Researcher: The target is a NUDIX hydrolase, and the site is a patch of loops and helices facing a nanobody.

Target sequence: MLMTTAKPLMILIAGPYRSGTGDHPDLLAANLRRLEEAAWPIFRAGHVPMIGEWVALPVLRGAGTDGVGDPIAQEVLYPTAQRLLQHCDAVLRLPGASTGADQDVAIARERGVPVYYDVADVPGVAA

Starting nanobody: QVQLVESGGGMVQPGGSLRLSCAASGFTFSDEAMSWVRRAPGKGPEWVSVINNDGAATSYADSVEGRFTISRDNAKNTLYLQMNSLKPEDTALYYCARSTYSGSGPKYDYWGQGTQVTVSS

In silico complex, binder last:
């Protein structure tokens, strides 16, 4: 008997990265770690967690800068998340002020994909 | 005008504790990362700690990690540094600063007059 599973969702975790950090590397790293804390419950629910910075930061290194304060960083950070979102099935918006996360939510709504504000609302996440 | 006013310094014995405060005005405090910086006698400025705008992310110099705690109260426009297990090498003039980081390192565009901390047996 062939067992099948529900198709995994790709879920973009959106939240603060640069906002309010003054671009200090340790604060940026702490914000990224906070985004990553949502990844485990999403994975356990059978989904693929995605964070734009997981892709965008290596791209910045390839462009010859790893400083988010460099003007080229805005040309990479926001478009990377926007391109990834075209392939995501939902957005999880974590709390905190973030222009980039607000844009992600706006794009998700324009495309008709769900936006969750609590990880517990993601399908399959245990209460 | 941007103003930062530090307070809470004093003389303590090794192992003692102090809590520094920094009253901020003249800017939107809740939008800014804030740092504590210290200057020991005969030395240049040494970064101590930084906190993001809402207090959820912090970082500390290795020399103070585990002993000092930075915090903020955005409703009161106030930055704090709780200093525990103080050592003689913590003796310095302590400044709070509004801070940013560029490719060349941390930048402090405003800071106060400082508050003196003296740790001596």
């Amino acid at each position: 008997m062939l067992m099948t599973t529900a198709k995994p969702l790709m879920i973009l975790i959106a939240g603060p990265y640069r906002s309010g950090t003054g671009d200090h590397p340790d604060l940026l790293a702490a914000n990224l770690r906070r985004l990553e804390e949502a990844a485990w419950p999403i994975f356990r629910a059978g989904h693929v967690p995605m964070i734009g910075e997981w892709v965008a930061l290596p791209v910045l290194r390839g462009a010859g800068t790893d400083g988010v304060g460099d003007p080229i960083a805005q040309e990479v950070l926001y478009p990377t998340a926007q391109r990834l979102l075209q392939h995501c099935d939902a957005v999880l918006r974590l709390p905190g002020a973030s222009t980039g996360a607000d844009q992600d939510v706006a794009i998700a709504r324009e495309r008709g994909v769900p936006v969750y504000y609590d990880v517990a609302d993601v399908p399959g996440v245990a209460a | 005008q941007v103003q930062l006013v530090e307070s809470g310094g004093g003389m303590v014995q090794p192992g003692g504790s102090l809590r520094l405060s920094c009253a901020a005005s003249g800017f939107t405090f809740s939008d800014e990362a804030m740092s504590w910086v210290r200057r020991a006698p005969g030395k240049g400025p040494e970064w101590v700690s930084v906190i993001n705008n809402d207090g959820a992310a912090t970082s500390y110099a290795d020399s103070v990690e585990g002993r000092f705690t930075i915090s903020r109260d955005n409703a009161k426009n106030t930055l704090y540094l709780q200093m525990n297990s103080l050592k003689p090498e913590d003796t310095a003039l302590y400044y709070c600063a509004r801070s940013t980081y560029s490719g060349s390192g941390p930048k402090y565009d405003y800071w106060g007059q400082g508050t003196q901390v003296t740790v001596s047996s």

How do they meet?

Modeller: All structures and binding outcomes here are computed, not measured. With each chain numbered sequentially, the nanobody's CDR2 lies against target G20, H24 and the helical residues D26, L27 and R34. CDR1 touches target T21, and CDR3 follows target G22 to P25.

Researcher: What does S59G/S99D do?

Modeller: It ranks worse than the start. The serines, in CDR2 and CDR3, hydrogen-bond to target D26 and H24 respectively. The mutant cannot be placed reliably, so its contacts are unknown.

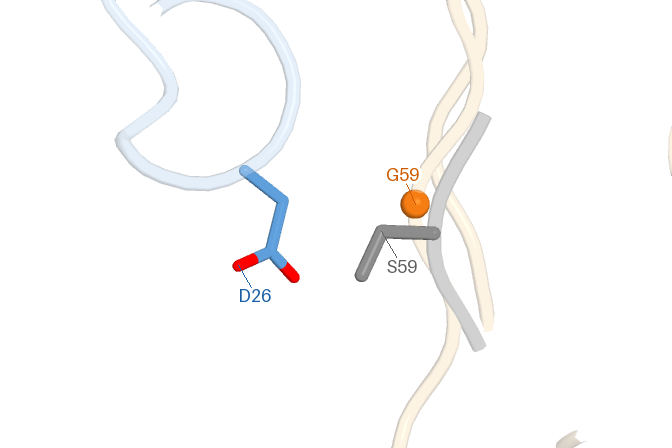
S59G beside target D26, with the old side chain gray, the new orange and target residues blue. These views use one predicted model apiece and draw its polar contacts as dashes; the text goes by what most predictions agree on, which may be fewer bonds.

Researcher: And A57D in CDR2?

Modeller: The predicted effect is positive, making this the best design so far. Alanine rests against target L27, whereas aspartate meets target A30 and forms a salt bridge with R34. That charge pairing probably outweighs the loss of binder S99's hydrogen bond.

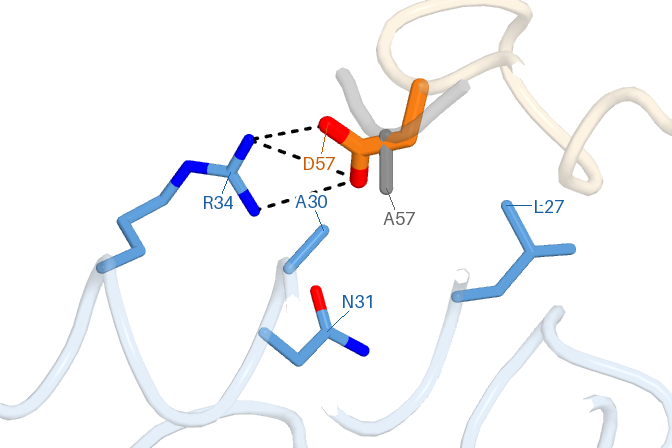
A57D with target L27, A30, N31 and R34.

Researcher: What about adding N53W/S99D?

Modeller: That ranks far worse. In CDR2, N53 shares a backbone hydrogen bond with target G20. Tryptophan may be too bulky there, but with no dependable pose, neither substitution can be singled out.

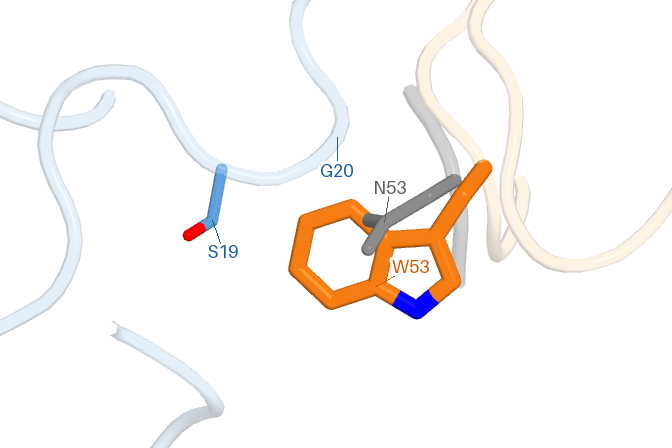
N53W near target S19 and G20.

Researcher: How does S99A/S104K in CDR3 fare?

Modeller: It is expected to be a stronger binder, and both substitutions carry forward. Position 99 still only grazes target G22, and neither residue at 104 holds a steady contact, so the contacts leave the gain unexplained.

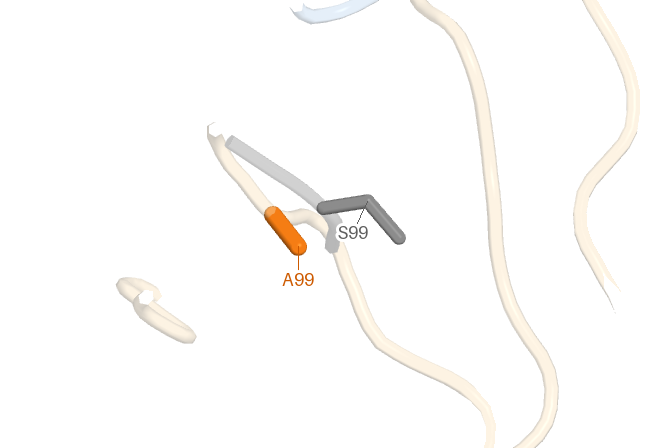
S99A, with no target residue close enough to draw.

Researcher: And A56S/K104T?

Modeller: It is predicted to bind worse. CDR2 position 56 loses a faint touch on target R34, while 104 still has no consistent partner. Removing a positive charge near an acidic surface might matter.

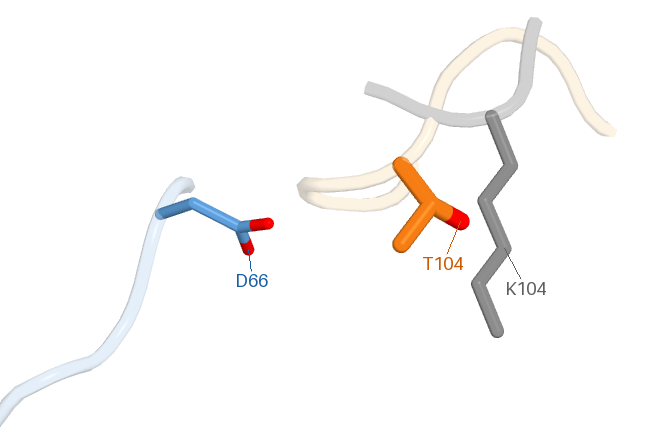
K104T with target D66.

Researcher: What happens with I51L/S59G in CDR2?

Modeller: The predicted effect is strongly negative. Position 51 brushes target L27 either way, but glycine lacks the hydroxyl that bonds to target D26. That lost bond is the likelier cause, though S59G is not isolated.

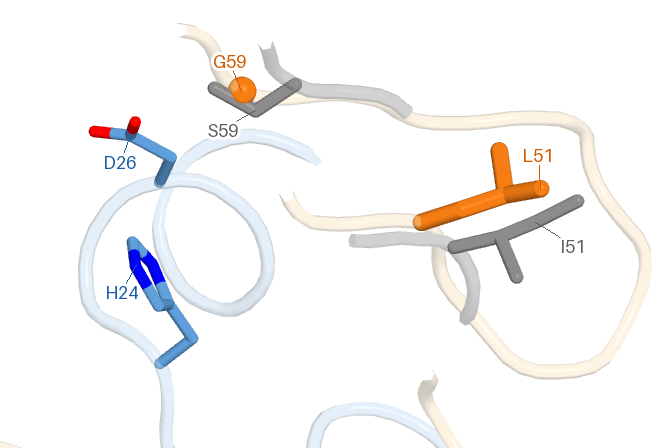
I51L/S59G with target H24 and D26.

Researcher: And V50Y/Y101F?

Modeller: This mutant ranks far worse and has no trustworthy pose. In the best design so far, CDR2's V50 nestles against target H24 and L27, while CDR3's Y101 touches H24 and bonds backbone to backbone with target G22. Crowding at 50 or losing the hydroxyl at 101 could be responsible.

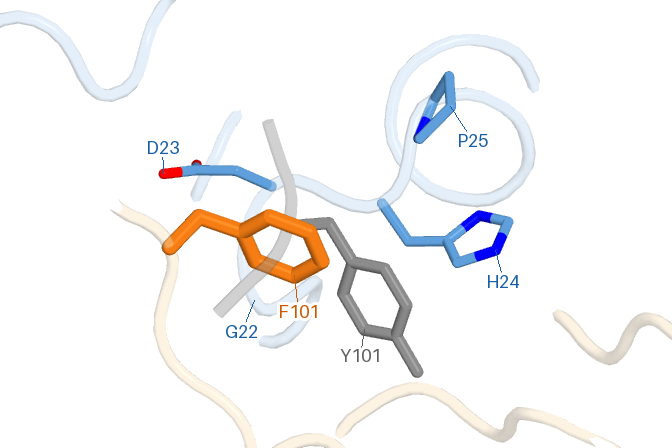
Y101F, laid onto the earlier design's pose, with target G22, D23, H24 and P25.

Researcher: What of D57H/T58V in CDR2?

Modeller: It is expected to be a much weaker binder. Histidine keeps the contact with target A30 but loses the salt bridge to R34. Position 58 stays marginal to target L27, which points toward the missing charge.

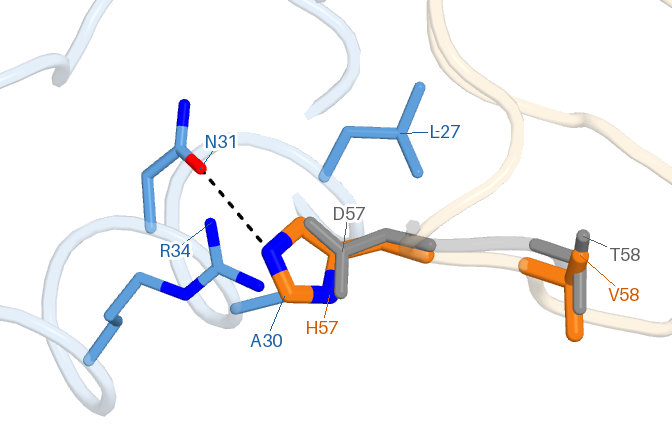
D57H/T58V with target L27, A30, N31 and R34.

Researcher: And T58Y/Y101L?

Modeller: It is predicted to bind far worse. Position 58 still hardly reaches target L27. Leucine at 101 lies against target D23, giving up the G22 bond and H24 contact. Binder P106 now meets target H24, apparently without compensating.

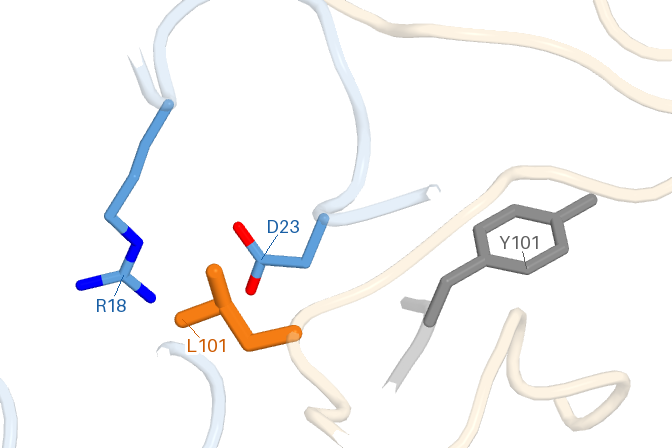
Y101L with target R18 and D23, the old binder laid onto the new pose.

Researcher: What does Y101T do alone?

Modeller: It ranks worse. Threonine likewise trades target G22 and H24 for D23. Since the lost hydrogen bond involves only backbone, the ring probably helps hold the loop where that bond can form.

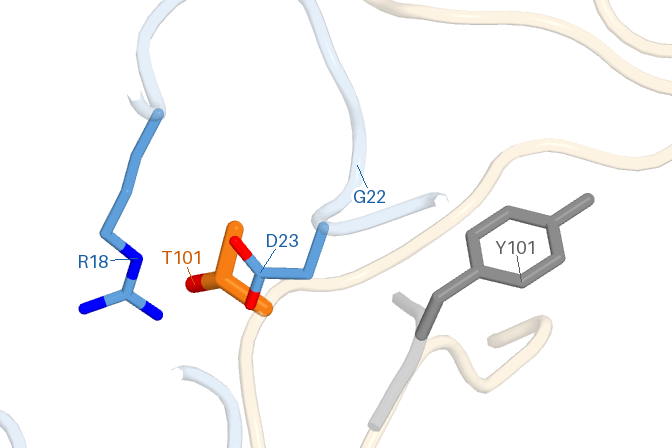
Y101T with target R18, G22 and D23, the old binder laid onto the new pose.

Researcher: How about E32Y/D57I?

Modeller: The predicted effect is large and negative. In CDR1, tyrosine gains only a glancing touch on target G20. Isoleucine spreads across target L27, A30, N31 and R34 but cannot form the salt bridge, suggesting that hydrophobic packing is a poor replacement for charge here.

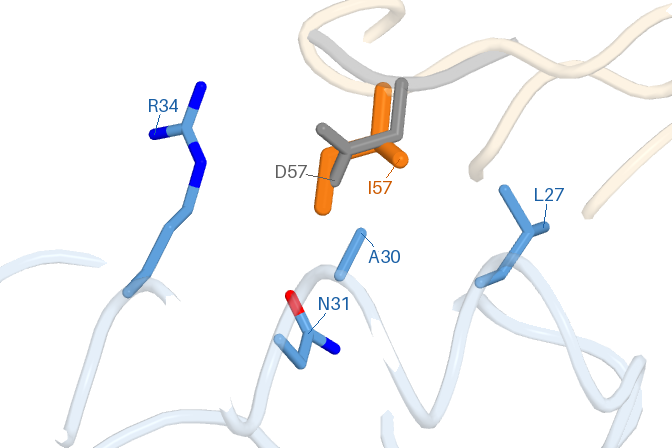
D57I with target L27, A30, N31 and R34.

Researcher: And A56K/G103R?

Modeller: It is predicted to bind better, and both substitutions are kept. Position 56 still just skims target R34. In CDR3, glycine had no stable contact, whereas arginine hydrogen-bonds to the backbone of target T65, lies against D66 and pairs backbones with it. Binder K104 also forms a salt bridge with target D66 in this design. Engaging this second loop plausibly explains the gain, although the substitutions are not separated.

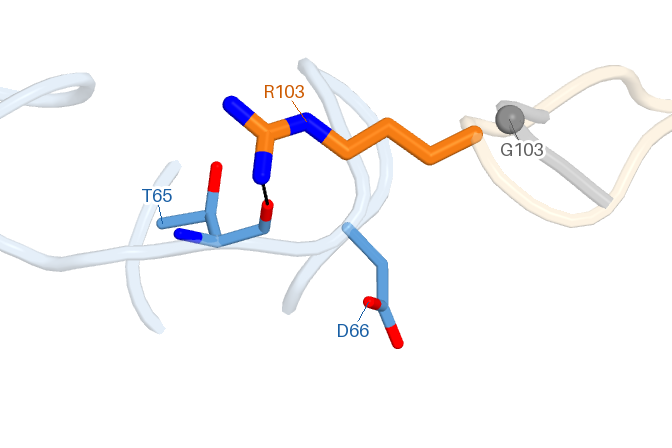
G103R with target T65 and D66.

Researcher: What does D57E/A99G do?

Modeller: It ranks worse than the best design so far. Glutamate preserves the contact with target A30 and the bridge to R34, and position 99 still grazes target G22. These contacts do not explain the drop.

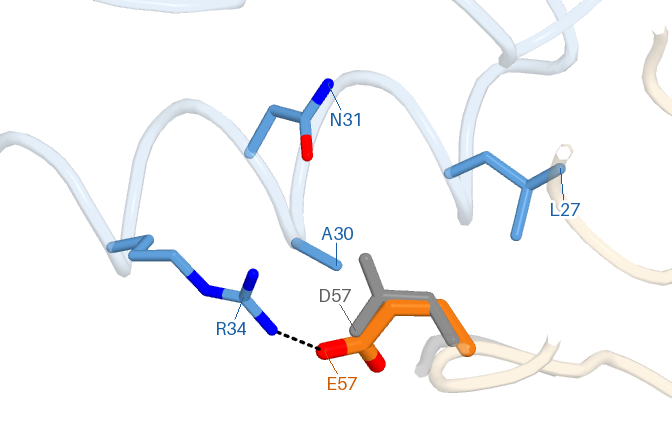
D57E with target L27, A30, N31 and R34.

Researcher: And Y101H/R103H?

Modeller: This is expected to be a weaker binder. Histidine at 101 retains the bond to target G22 and touches D23, H24 and P25. Histidine at 103 leaves target T65 and D66 for G67 and D70, and binder K104 loses its salt bridge. The losses at this second loop seem the likelier cause.

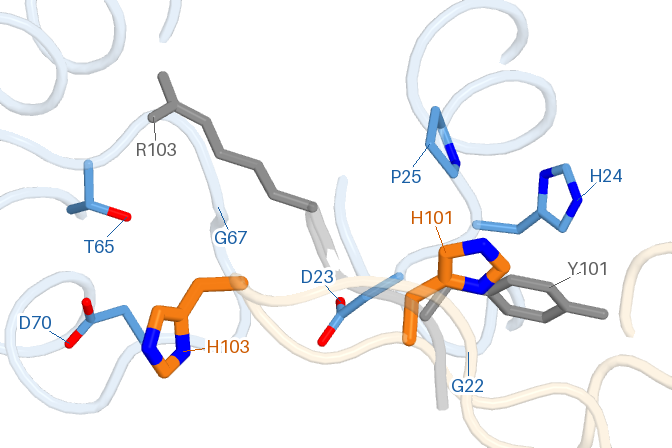
Y101H/R103H with target G22 to P25, T65, G67 and D70.

Researcher: What about S102E in CDR3?

Modeller: Its predicted effect is negative. Serine lightly touches target D66, whereas glutamate finds no lasting partner, and binder R103 loses its hold on target T65 and D66. Repulsion between the two acids may displace the loop.

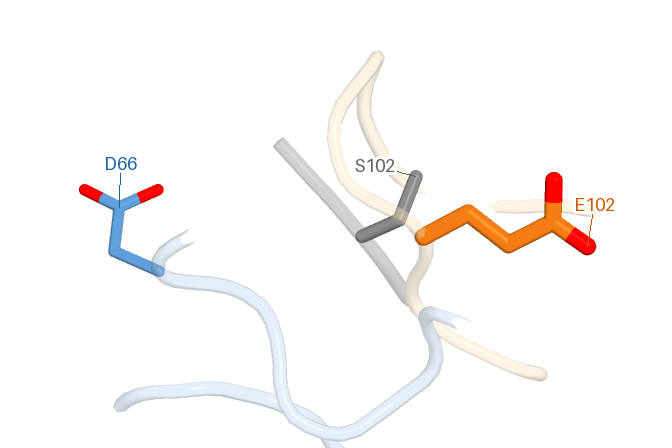
S102E with target D66.

Researcher: And K56R/Y101P?

Modeller: It is predicted to bind worse. Arginine brings a like charge close to target R34. Proline, which has no backbone NH, touches target G22 and D23 without the hydrogen bond. Binder R103 also shifts from target T65 and D66 to P71 and a salt bridge with D70. Either substitution could contribute.

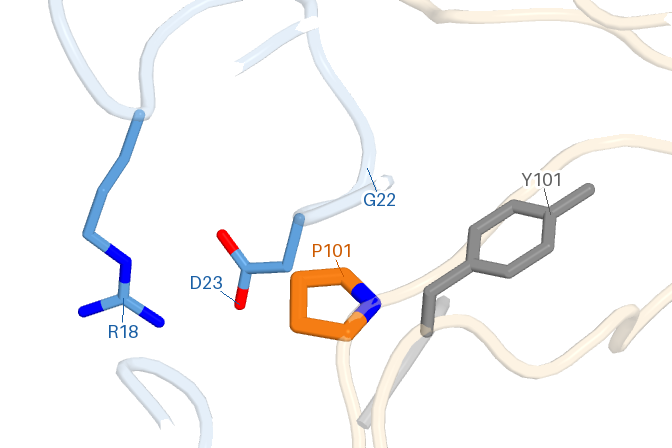
Y101P with target R18, G22 and D23, the old binder laid onto the new pose.

Researcher: How does N53L/R103Y fare?

Modeller: It ranks far worse. Leucine maintains the backbone bond and packing with target G20. Tyrosine lies against target G67, D70 and P71, without arginine's bonds to T65 and D66, and binder K104's salt bridge disappears. Those losses probably outweigh a new hydrogen bond from binder Y101 to target H24.

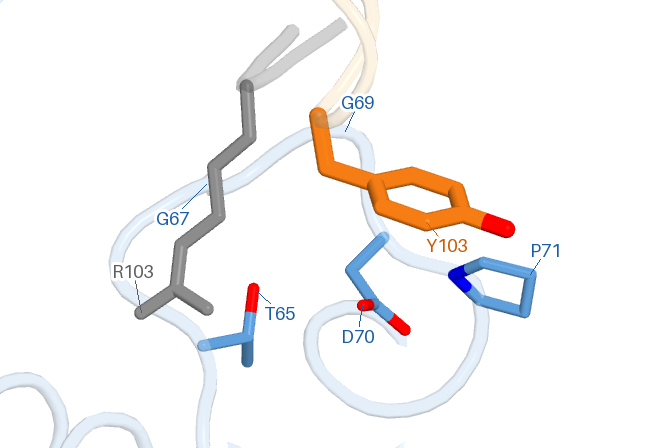
R103Y with target T65, G67, G69, D70 and P71, the old binder laid onto the new pose.

Researcher: And N52T in CDR2?

Modeller: The predicted effect is negative. Both side chains sit against target L27, so the contacts offer no clear reason.

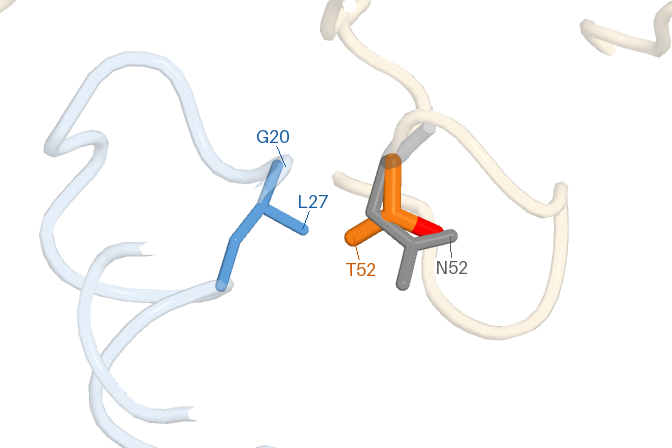
N52T with target G20 and L27.

Researcher: Which design is best overall?

Modeller: The one carrying A56K/A57D/S99A/G103R/S104K. It ranks far better than the start, with a confidently predicted interface.

Final sequence: QVQLVESGGGMVQPGGSLRLSCAASGFTFSDEAMSWVRRAPGKGPEWVSVINNDGKDTSYADSVEGRFTISRDNAKNTLYLQMNSLKPEDTALYYCARATYSRKGPKYDYWGQGTQVTVSS

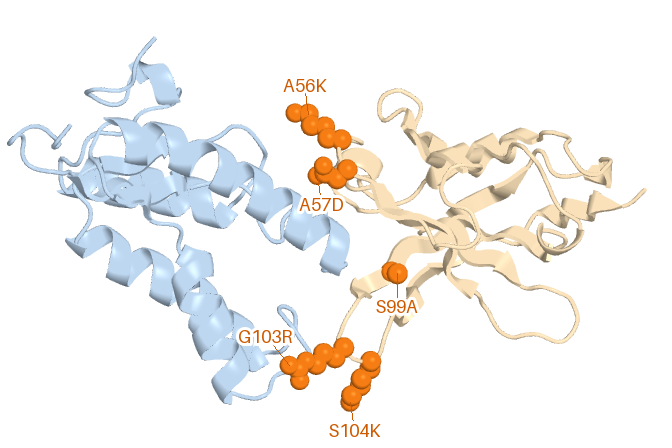
The final complex, with the target pale blue, the binder pale orange and side chains that differ from the start as orange spheres.

Researcher: What does this target want from a binder?

Modeller: Along the target helix, the predictions favor aspartate at binder position 57 to pair with R34, serine at 59 to bond with D26, and valine at 50 and asparagine at 52 against L27. At the first target loop, they favor backbone bonds from binder N53 to G20 and from binder Y101 to G22, with the tyrosine against H24. At the second, they favor positive side chains, binder R103 and K104, around target T65 and D66.

They disfavor an acid at 102 and threonine at 52 or 101. From paired substitutions, and so less certainly, they also argue against losing the charge at 57 or 103, glycine at 59, leucine or proline at 101, and bulky rings at 50 or 53.